Biochemist: A lone tryptophan marks the site on our target, a DUF1292 domain-containing protein from Clostridiaceae. The target sequence is: MSEKTMKFTDDAGNKVEYAILEQKLINKTEYVAMAPVNDKSAVEIFKIAFDKNWNETLIQVESENELNMVRQVSSIKF

The starting binder is a nanobody, numbered sequentially along its chain: EVQLLESGGGEVQPGGSLRLSCAASGFTFSDYAMSWYRQAPGKQREWVSTIGSFGLIEYAESVKGRFTISRDNAKNTLYLQMSSLRAEDTAVYYCAKLELILLGGSGGPPQIYWGQGTLVTVKP

Structural biologist: Every structure and binding outcome here comes from computational prediction, not measurement. The mutated residues are always the binder's, and the residues they touch are the target's.

Biochemist: The first trial puts histidine in place of Asp31 and lysine in place of Leu56. What happens?

Structural biologist: Asp31, in CDR1, forms a salt bridge with Lys4 and touches Met6. Leu56, in CDR2, rests against Ile48 and Phe50. Predicted affinity decreases, and no reliable complex emerges. Lysine's charge may suit that hydrophobic patch poorly, though either mutation could be responsible.

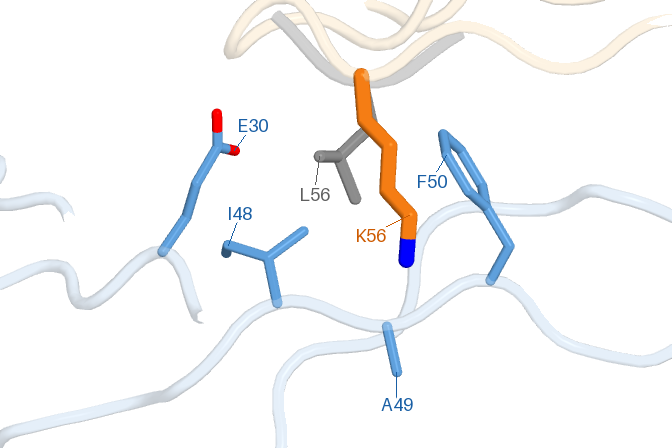
Lysine (orange) in place of Leu56 (gray), with target Glu30, Ile48, Ala49 and Phe50 (blue). Only one of the repeated predictions is pictured each time, with dashes for its possible hydrogen bonds; some don't hold up in repeat predictions, and the text doesn't count them.

Biochemist: What about serine in place of Thr50 and tyrosine in place of Phe54?

Structural biologist: In CDR2, Thr50 touches target Phe50, while Phe54 nestles among Met6, Gln23, Val32, Ile48 and Leu58. The result is a predicted loss, with uncertain placement. Serine removes a methyl group, and tyrosine's hydroxyl may be costly to bury in that largely nonpolar pocket.

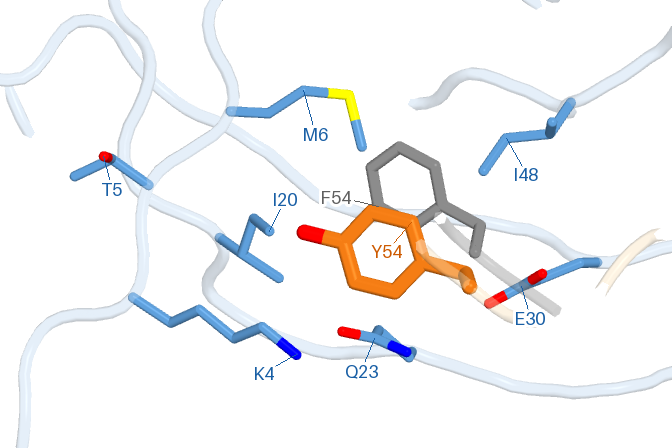
Tyrosine in place of Phe54, with target Met6, Ile20, Gln23 and Ile48.

Biochemist: And in CDR3, proline in place of Leu100, serine in place of Leu102, glutamine in place of Leu103 and isoleucine in place of Gly105?

Structural biologist: The leucines cover Phe8, Tyr18 and Phe46 and pair backbones with Thr9 and Leu58. Gly105 grazes Asp11. Predicted affinity decreases, leaving no dependable contacts. Stripping hydrophobic cover probably hurts, and proline may disrupt the pairing.

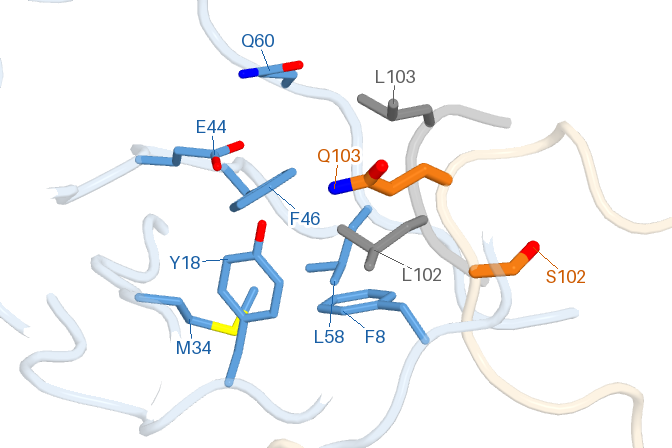
Serine and glutamine in place of Leu102 and Leu103, with target Phe8, Tyr18 and Phe46.

Biochemist: Still from the start, what about histidine in place of Asp31, threonine in place of Leu98, aspartate in place of Glu99 and leucine in place of Gly105?

Structural biologist: Asp31 and Glu99 form salt bridges with Lys4 and Lys15. Leu98 brushes Trp54 and Asn55, as Gly105 does Asp11. Predicted affinity increases, making this the current lead. Both bridges disappear, but Thr98 hydrogen-bonds to Trp54's backbone, and Asp99's backbone to Asn55 and Glu56. His31 touches Met6, while Leu105 stays peripheral. The new bonds may outweigh the bridges, though no mutation is isolated.

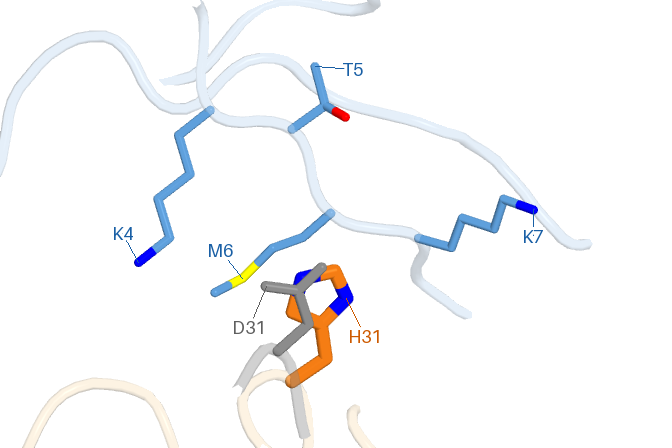
Histidine in place of Asp31, with target Lys4, Thr5, Met6 and Lys7.

Biochemist: From that lead, how do methionine in place of His31 and tryptophan in place of Gly52 fare?

Structural biologist: His31 lies against Met6, and Gly52, in CDR2, skims Phe50 and Glu56. There is a large predicted loss, without a credible binding arrangement. Tryptophan probably needs more room than glycine leaves.

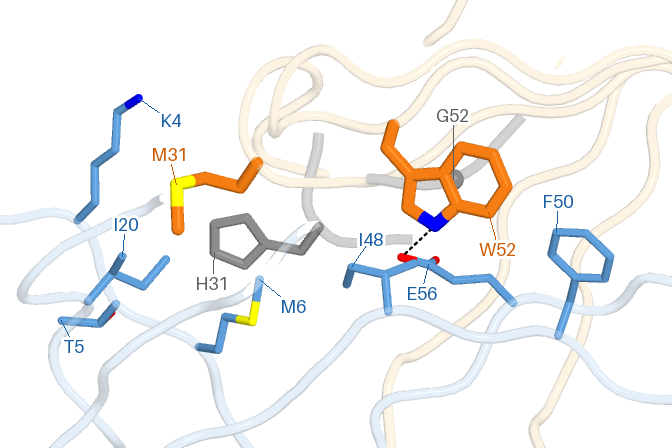
Methionine and tryptophan in place of His31 and Gly52, with target Met6, Phe50 and Glu56.

Biochemist: What about leucine in place of Ala33 and isoleucine in place of Ser53?

Structural biologist: Ala33 lightly contacts Phe50, Trp54 and Glu56, while Ser53 hydrogen-bonds to Glu56 through both backbone and side chain. Predicted affinity decreases sharply, and the placement is unreliable. Isoleucine lacks serine's bonding hydroxyl, and leucine may crowd the interface.

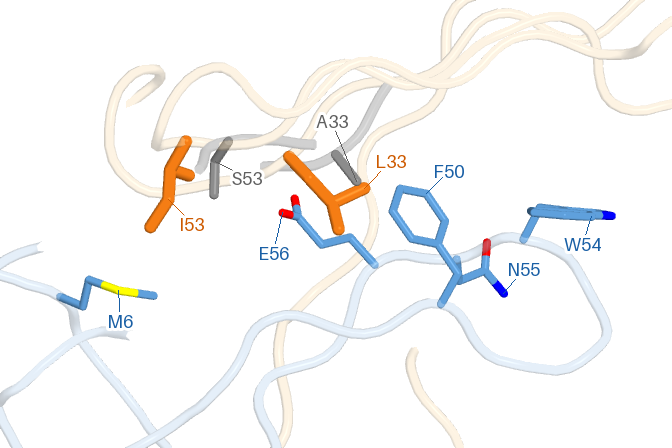
Leucine and isoleucine in place of Ala33 and Ser53, with target Phe50, Trp54 and Glu56.

Biochemist: And methionine in place of Phe54, with tyrosine in place of Leu105?

Structural biologist: Phe54 fills its pocket, now also reaching Ile20. Leu105 hardly meets Asp11 and Asp51. The predicted loss is large, with no trustworthy complex. Flexible methionine may fill the pocket less well than a rigid ring, though tyrosine could contribute.

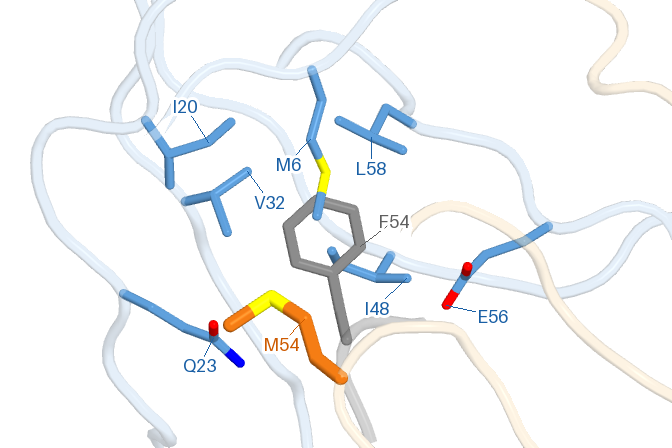
Methionine in place of Phe54, overlaid on the earlier pose, with target Met6, Ile20, Val32 and Ile48.

Biochemist: What follows from phenylalanine in place of Gly52 and proline in place of Glu58?

Structural biologist: Gly52 borders Phe50 and Glu56, and Glu58 leans on Phe50 and Trp54. Predicted affinity decreases steeply, leaving the contacts unresolved. The ring may clash, and proline may distort the binder's strand.

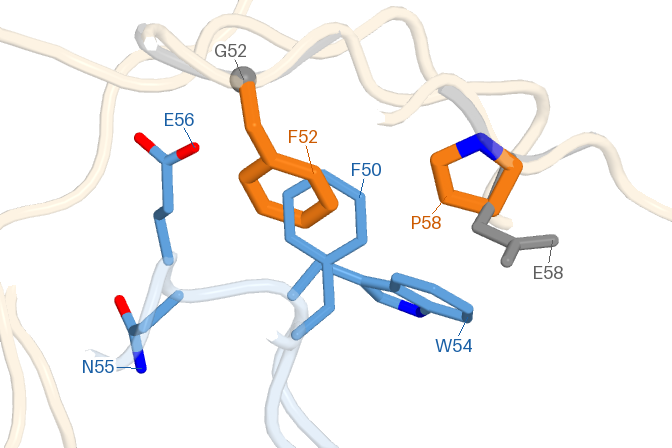
Phenylalanine and proline in place of Gly52 and Glu58, overlaid on the earlier pose, with target Phe50 and Trp54.

Biochemist: How about glycine in place of Thr98 and glutamine in place of Leu100?

Structural biologist: Thr98 contacts Trp54 and Asn55, while Leu100 touches Phe8 and Glu56. This brings a predicted gain and becomes the current lead. Gly98 gives up the bond to Trp54, but Gln100 still meets Phe8 and hydrogen-bonds to Thr9 and Lys7's backbone. The pose also shifts: binder Ile101 now pairs with target Thr9, and binder Leu102 with target Glu56 and Leu58. Glycine's flexibility and glutamine's amide may together favor this new register.

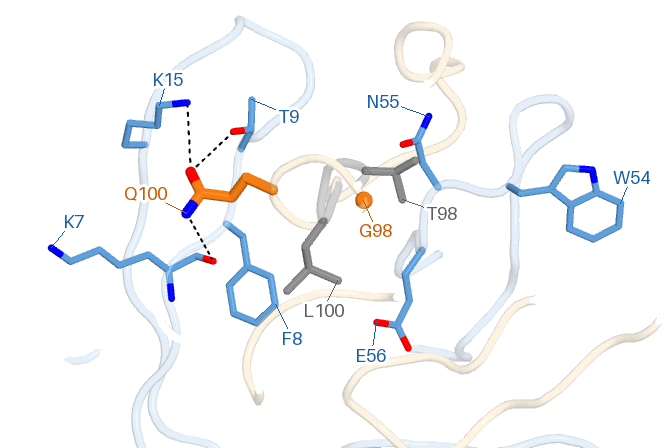
Glycine and glutamine in place of Thr98 and Leu100, with target Lys7, Phe8, Thr9 and Trp54.

Biochemist: Then methionine in place of Leu56, aspartate in place of Ile57, tyrosine in place of Leu102 and leucine in place of Gly104?

Structural biologist: Leu56 covers Ile48, Ala49 and Phe50, which Ile57 just reaches. Leu102 touches Thr9 and Thr57, and Gly104 pairs backbones with Leu58. A large predicted loss follows, with no convincing fit. Added bulk may disturb the pairing, and aspartate brings charge near a hydrophobic patch.

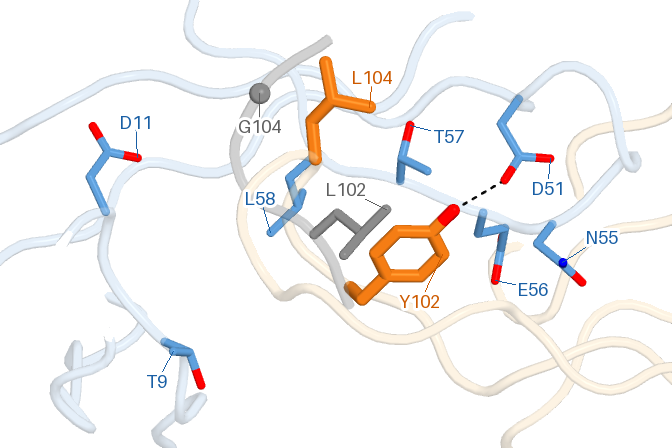
Tyrosine and leucine in place of Leu102 and Gly104, with target Thr9, Thr57 and Leu58.

Biochemist: What about leucine in place of Ala33, now with tyrosine in place of Gly108?

Structural biologist: Ala33 grazes Phe50 and Glu56, and Gly108's backbone hydrogen-bonds to Asp51 and Asn53. Predicted affinity decreases greatly, and the binder's position is uncertain. Both trials with this leucine suggest limited room, but neither isolates it, and CDR3 may need glycine to turn.

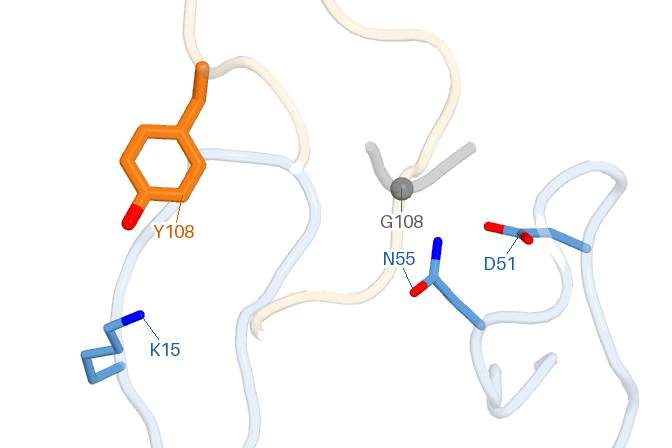
Tyrosine in place of Gly108, overlaid on the earlier pose, with target Lys15, Asp51 and Asn55.

Biochemist: And arginine in place of Phe54, with glutamine in place of Leu102?

Structural biologist: Phe54 occupies its pocket, which now includes Phe8, and Leu102 lies against Thr9 and Thr57. The predicted loss is large. Arg54 hydrogen-bonds to Gln23 but keeps only Ile48 of the hydrophobic partners. Gln102 stays paired with Leu58 but loses Glu56. Polar bonds apparently cannot replace the lost packing.

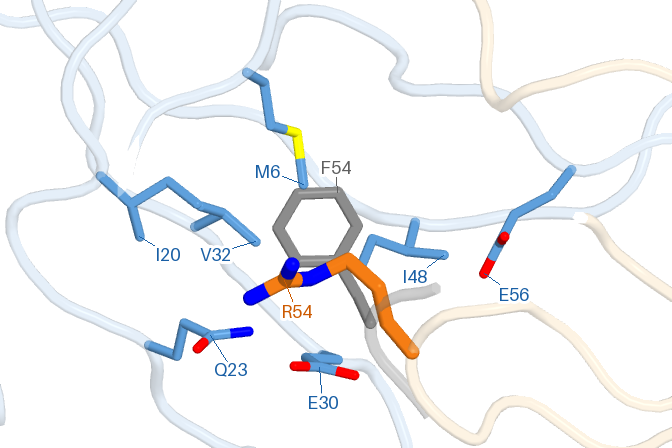
Arginine in place of Phe54, with target Met6, Gln23, Val32 and Ile48.

Biochemist: How do leucine in place of Gly52 and serine in place of Gly108 compare?

Structural biologist: Gly52 sits by Phe50 and Glu56, while Gly108 bonds to Asp51 and Asn53. Predicted affinity decreases sharply, with no dependable interface. Crowding by leucine is plausible, though serine may also alter the CDR3 turn.

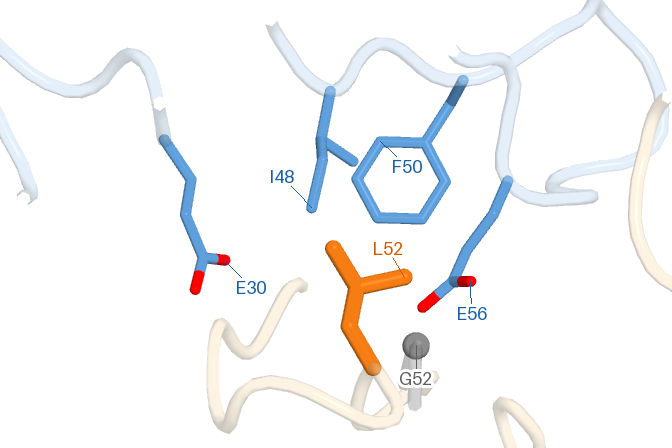
Leucine in place of Gly52, with target Ile48, Phe50 and Glu56.

Biochemist: What about isoleucine in place of Leu102 and threonine in place of Ile112?

Structural biologist: Leu102 touches Thr9 and Thr57 and pairs with Glu56 and Leu58. Ile112 has no persistent partner. Predicted affinity increases, and both mutations join the current lead. Ile102 keeps only Thr9, and Thr112 stays uninvolved, so their contacts don't explain the gain. The loop may settle differently, since binder Gly107 and Gly108 add backbone hydrogen bonds to Asp51 and Asn55, respectively.

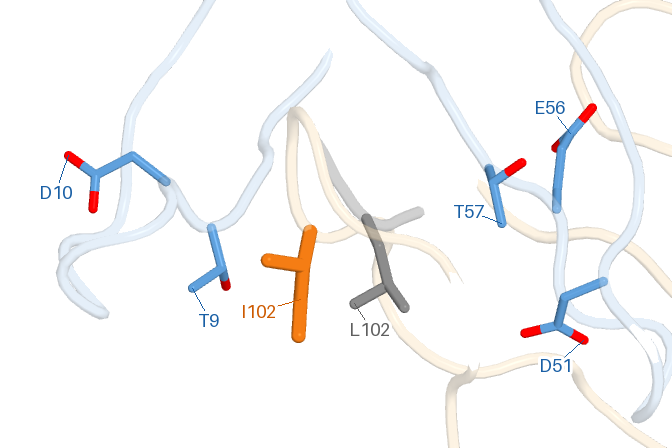
Isoleucine in place of Leu102, with target Thr9, Glu56 and Thr57.

Biochemist: And tyrosine in place of Ser35, with serine in place of Gln111?

Structural biologist: Ser35 brushes Trp54, and Gln111 hydrogen-bonds to Asn55 and Asn53's backbone. Predicted affinity is essentially unchanged, so the current lead stays. Tyr35 bonds to Asn55 while Ser111 lets go of the target, suggesting that gains and losses roughly cancel.

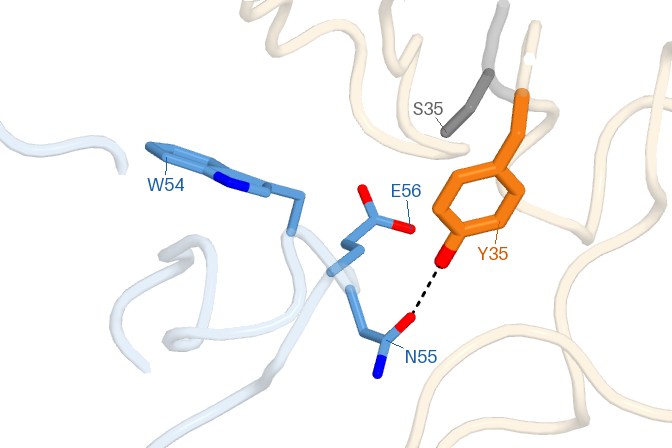
Tyrosine in place of Ser35, with target Trp54, Asn55 and Glu56.

Biochemist: What about lysine in place of Gly52 and valine in place of Leu105?

Structural biologist: Gly52 skims Phe50 and Glu56, and Leu105 lightly meets Thr57, Leu58 and Ile59. There is a large predicted loss, without a reliable complex. Every larger residue tried at binder position 52 accompanies such a loss, suggesting tight space, although each comes with another mutation.

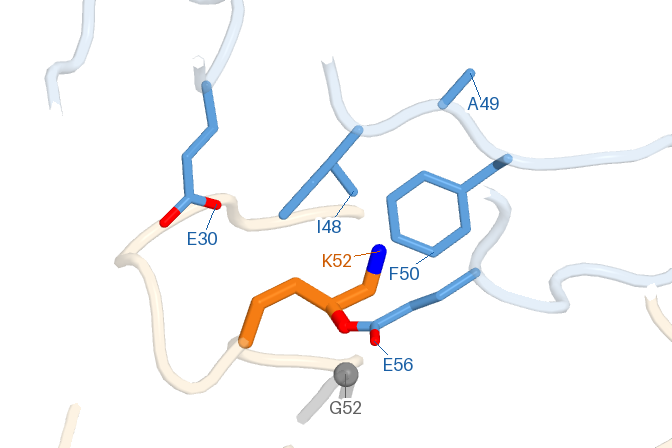
Lysine in place of Gly52, with target Glu30, Ile48, Phe50 and Glu56.

Biochemist: Which design is best overall?

Structural biologist: The one carrying His31, Gly98, Asp99, Gln100, Ile102, Leu105 and Thr112. It shows a large predicted gain over the start, with a confidently modelled interface: EVQLLESGGGEVQPGGSLRLSCAASGFTFSHYAMSWYRQAPGKQREWVSTIGSFGLIEYAESVKGRFTISRDNAKNTLYLQMSSLRAEDTAVYYCAKGDQIILGLSGGPPQTYWGQGTLVTVKP

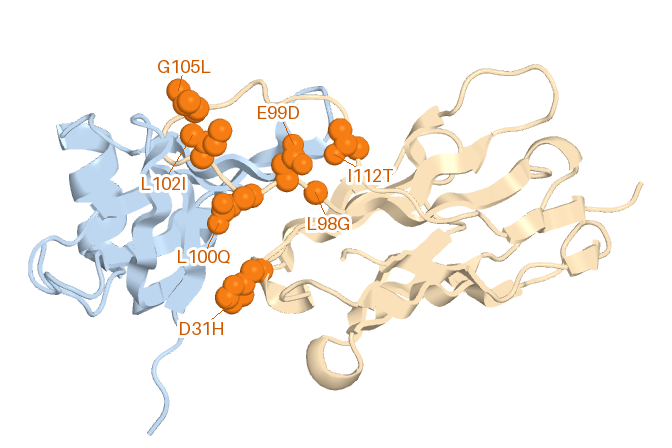
The final complex, with the target pale blue, the binder pale orange and side chains differing from the start as orange spheres.

Biochemist: So what does this target want from a binder?

Structural biologist: In CDR2, the predictions favor phenylalanine at 54 for the pocket lined by target Met6, Ile20, Val32, Ile48 and Leu58. They also favor serine at 53 for target Glu56, and leucine at 56 against target Ile48 and Phe50. Binder Trp47 and Glu58 rest against the target's Trp54.

In CDR3, they favor glutamine at 100 bonding to target Lys7 and Thr9, followed by hydrophobic residues, with binder Leu103 now covering target Phe8, Tyr18 and Phe46. The loop's backbone pairs with target Thr9 and Leu58, and its glycines at 107 and 108 reach target Asp51, Asn53 and Asn55.

They disfavor bulk at binder positions 33, 52, 104 and 108, charge at 54 or 56, and polar residues at 102 and 103. Even tyrosine or methionine at 54 accompanies a predicted loss. Because every trial combines mutations, each single-position preference remains an inference.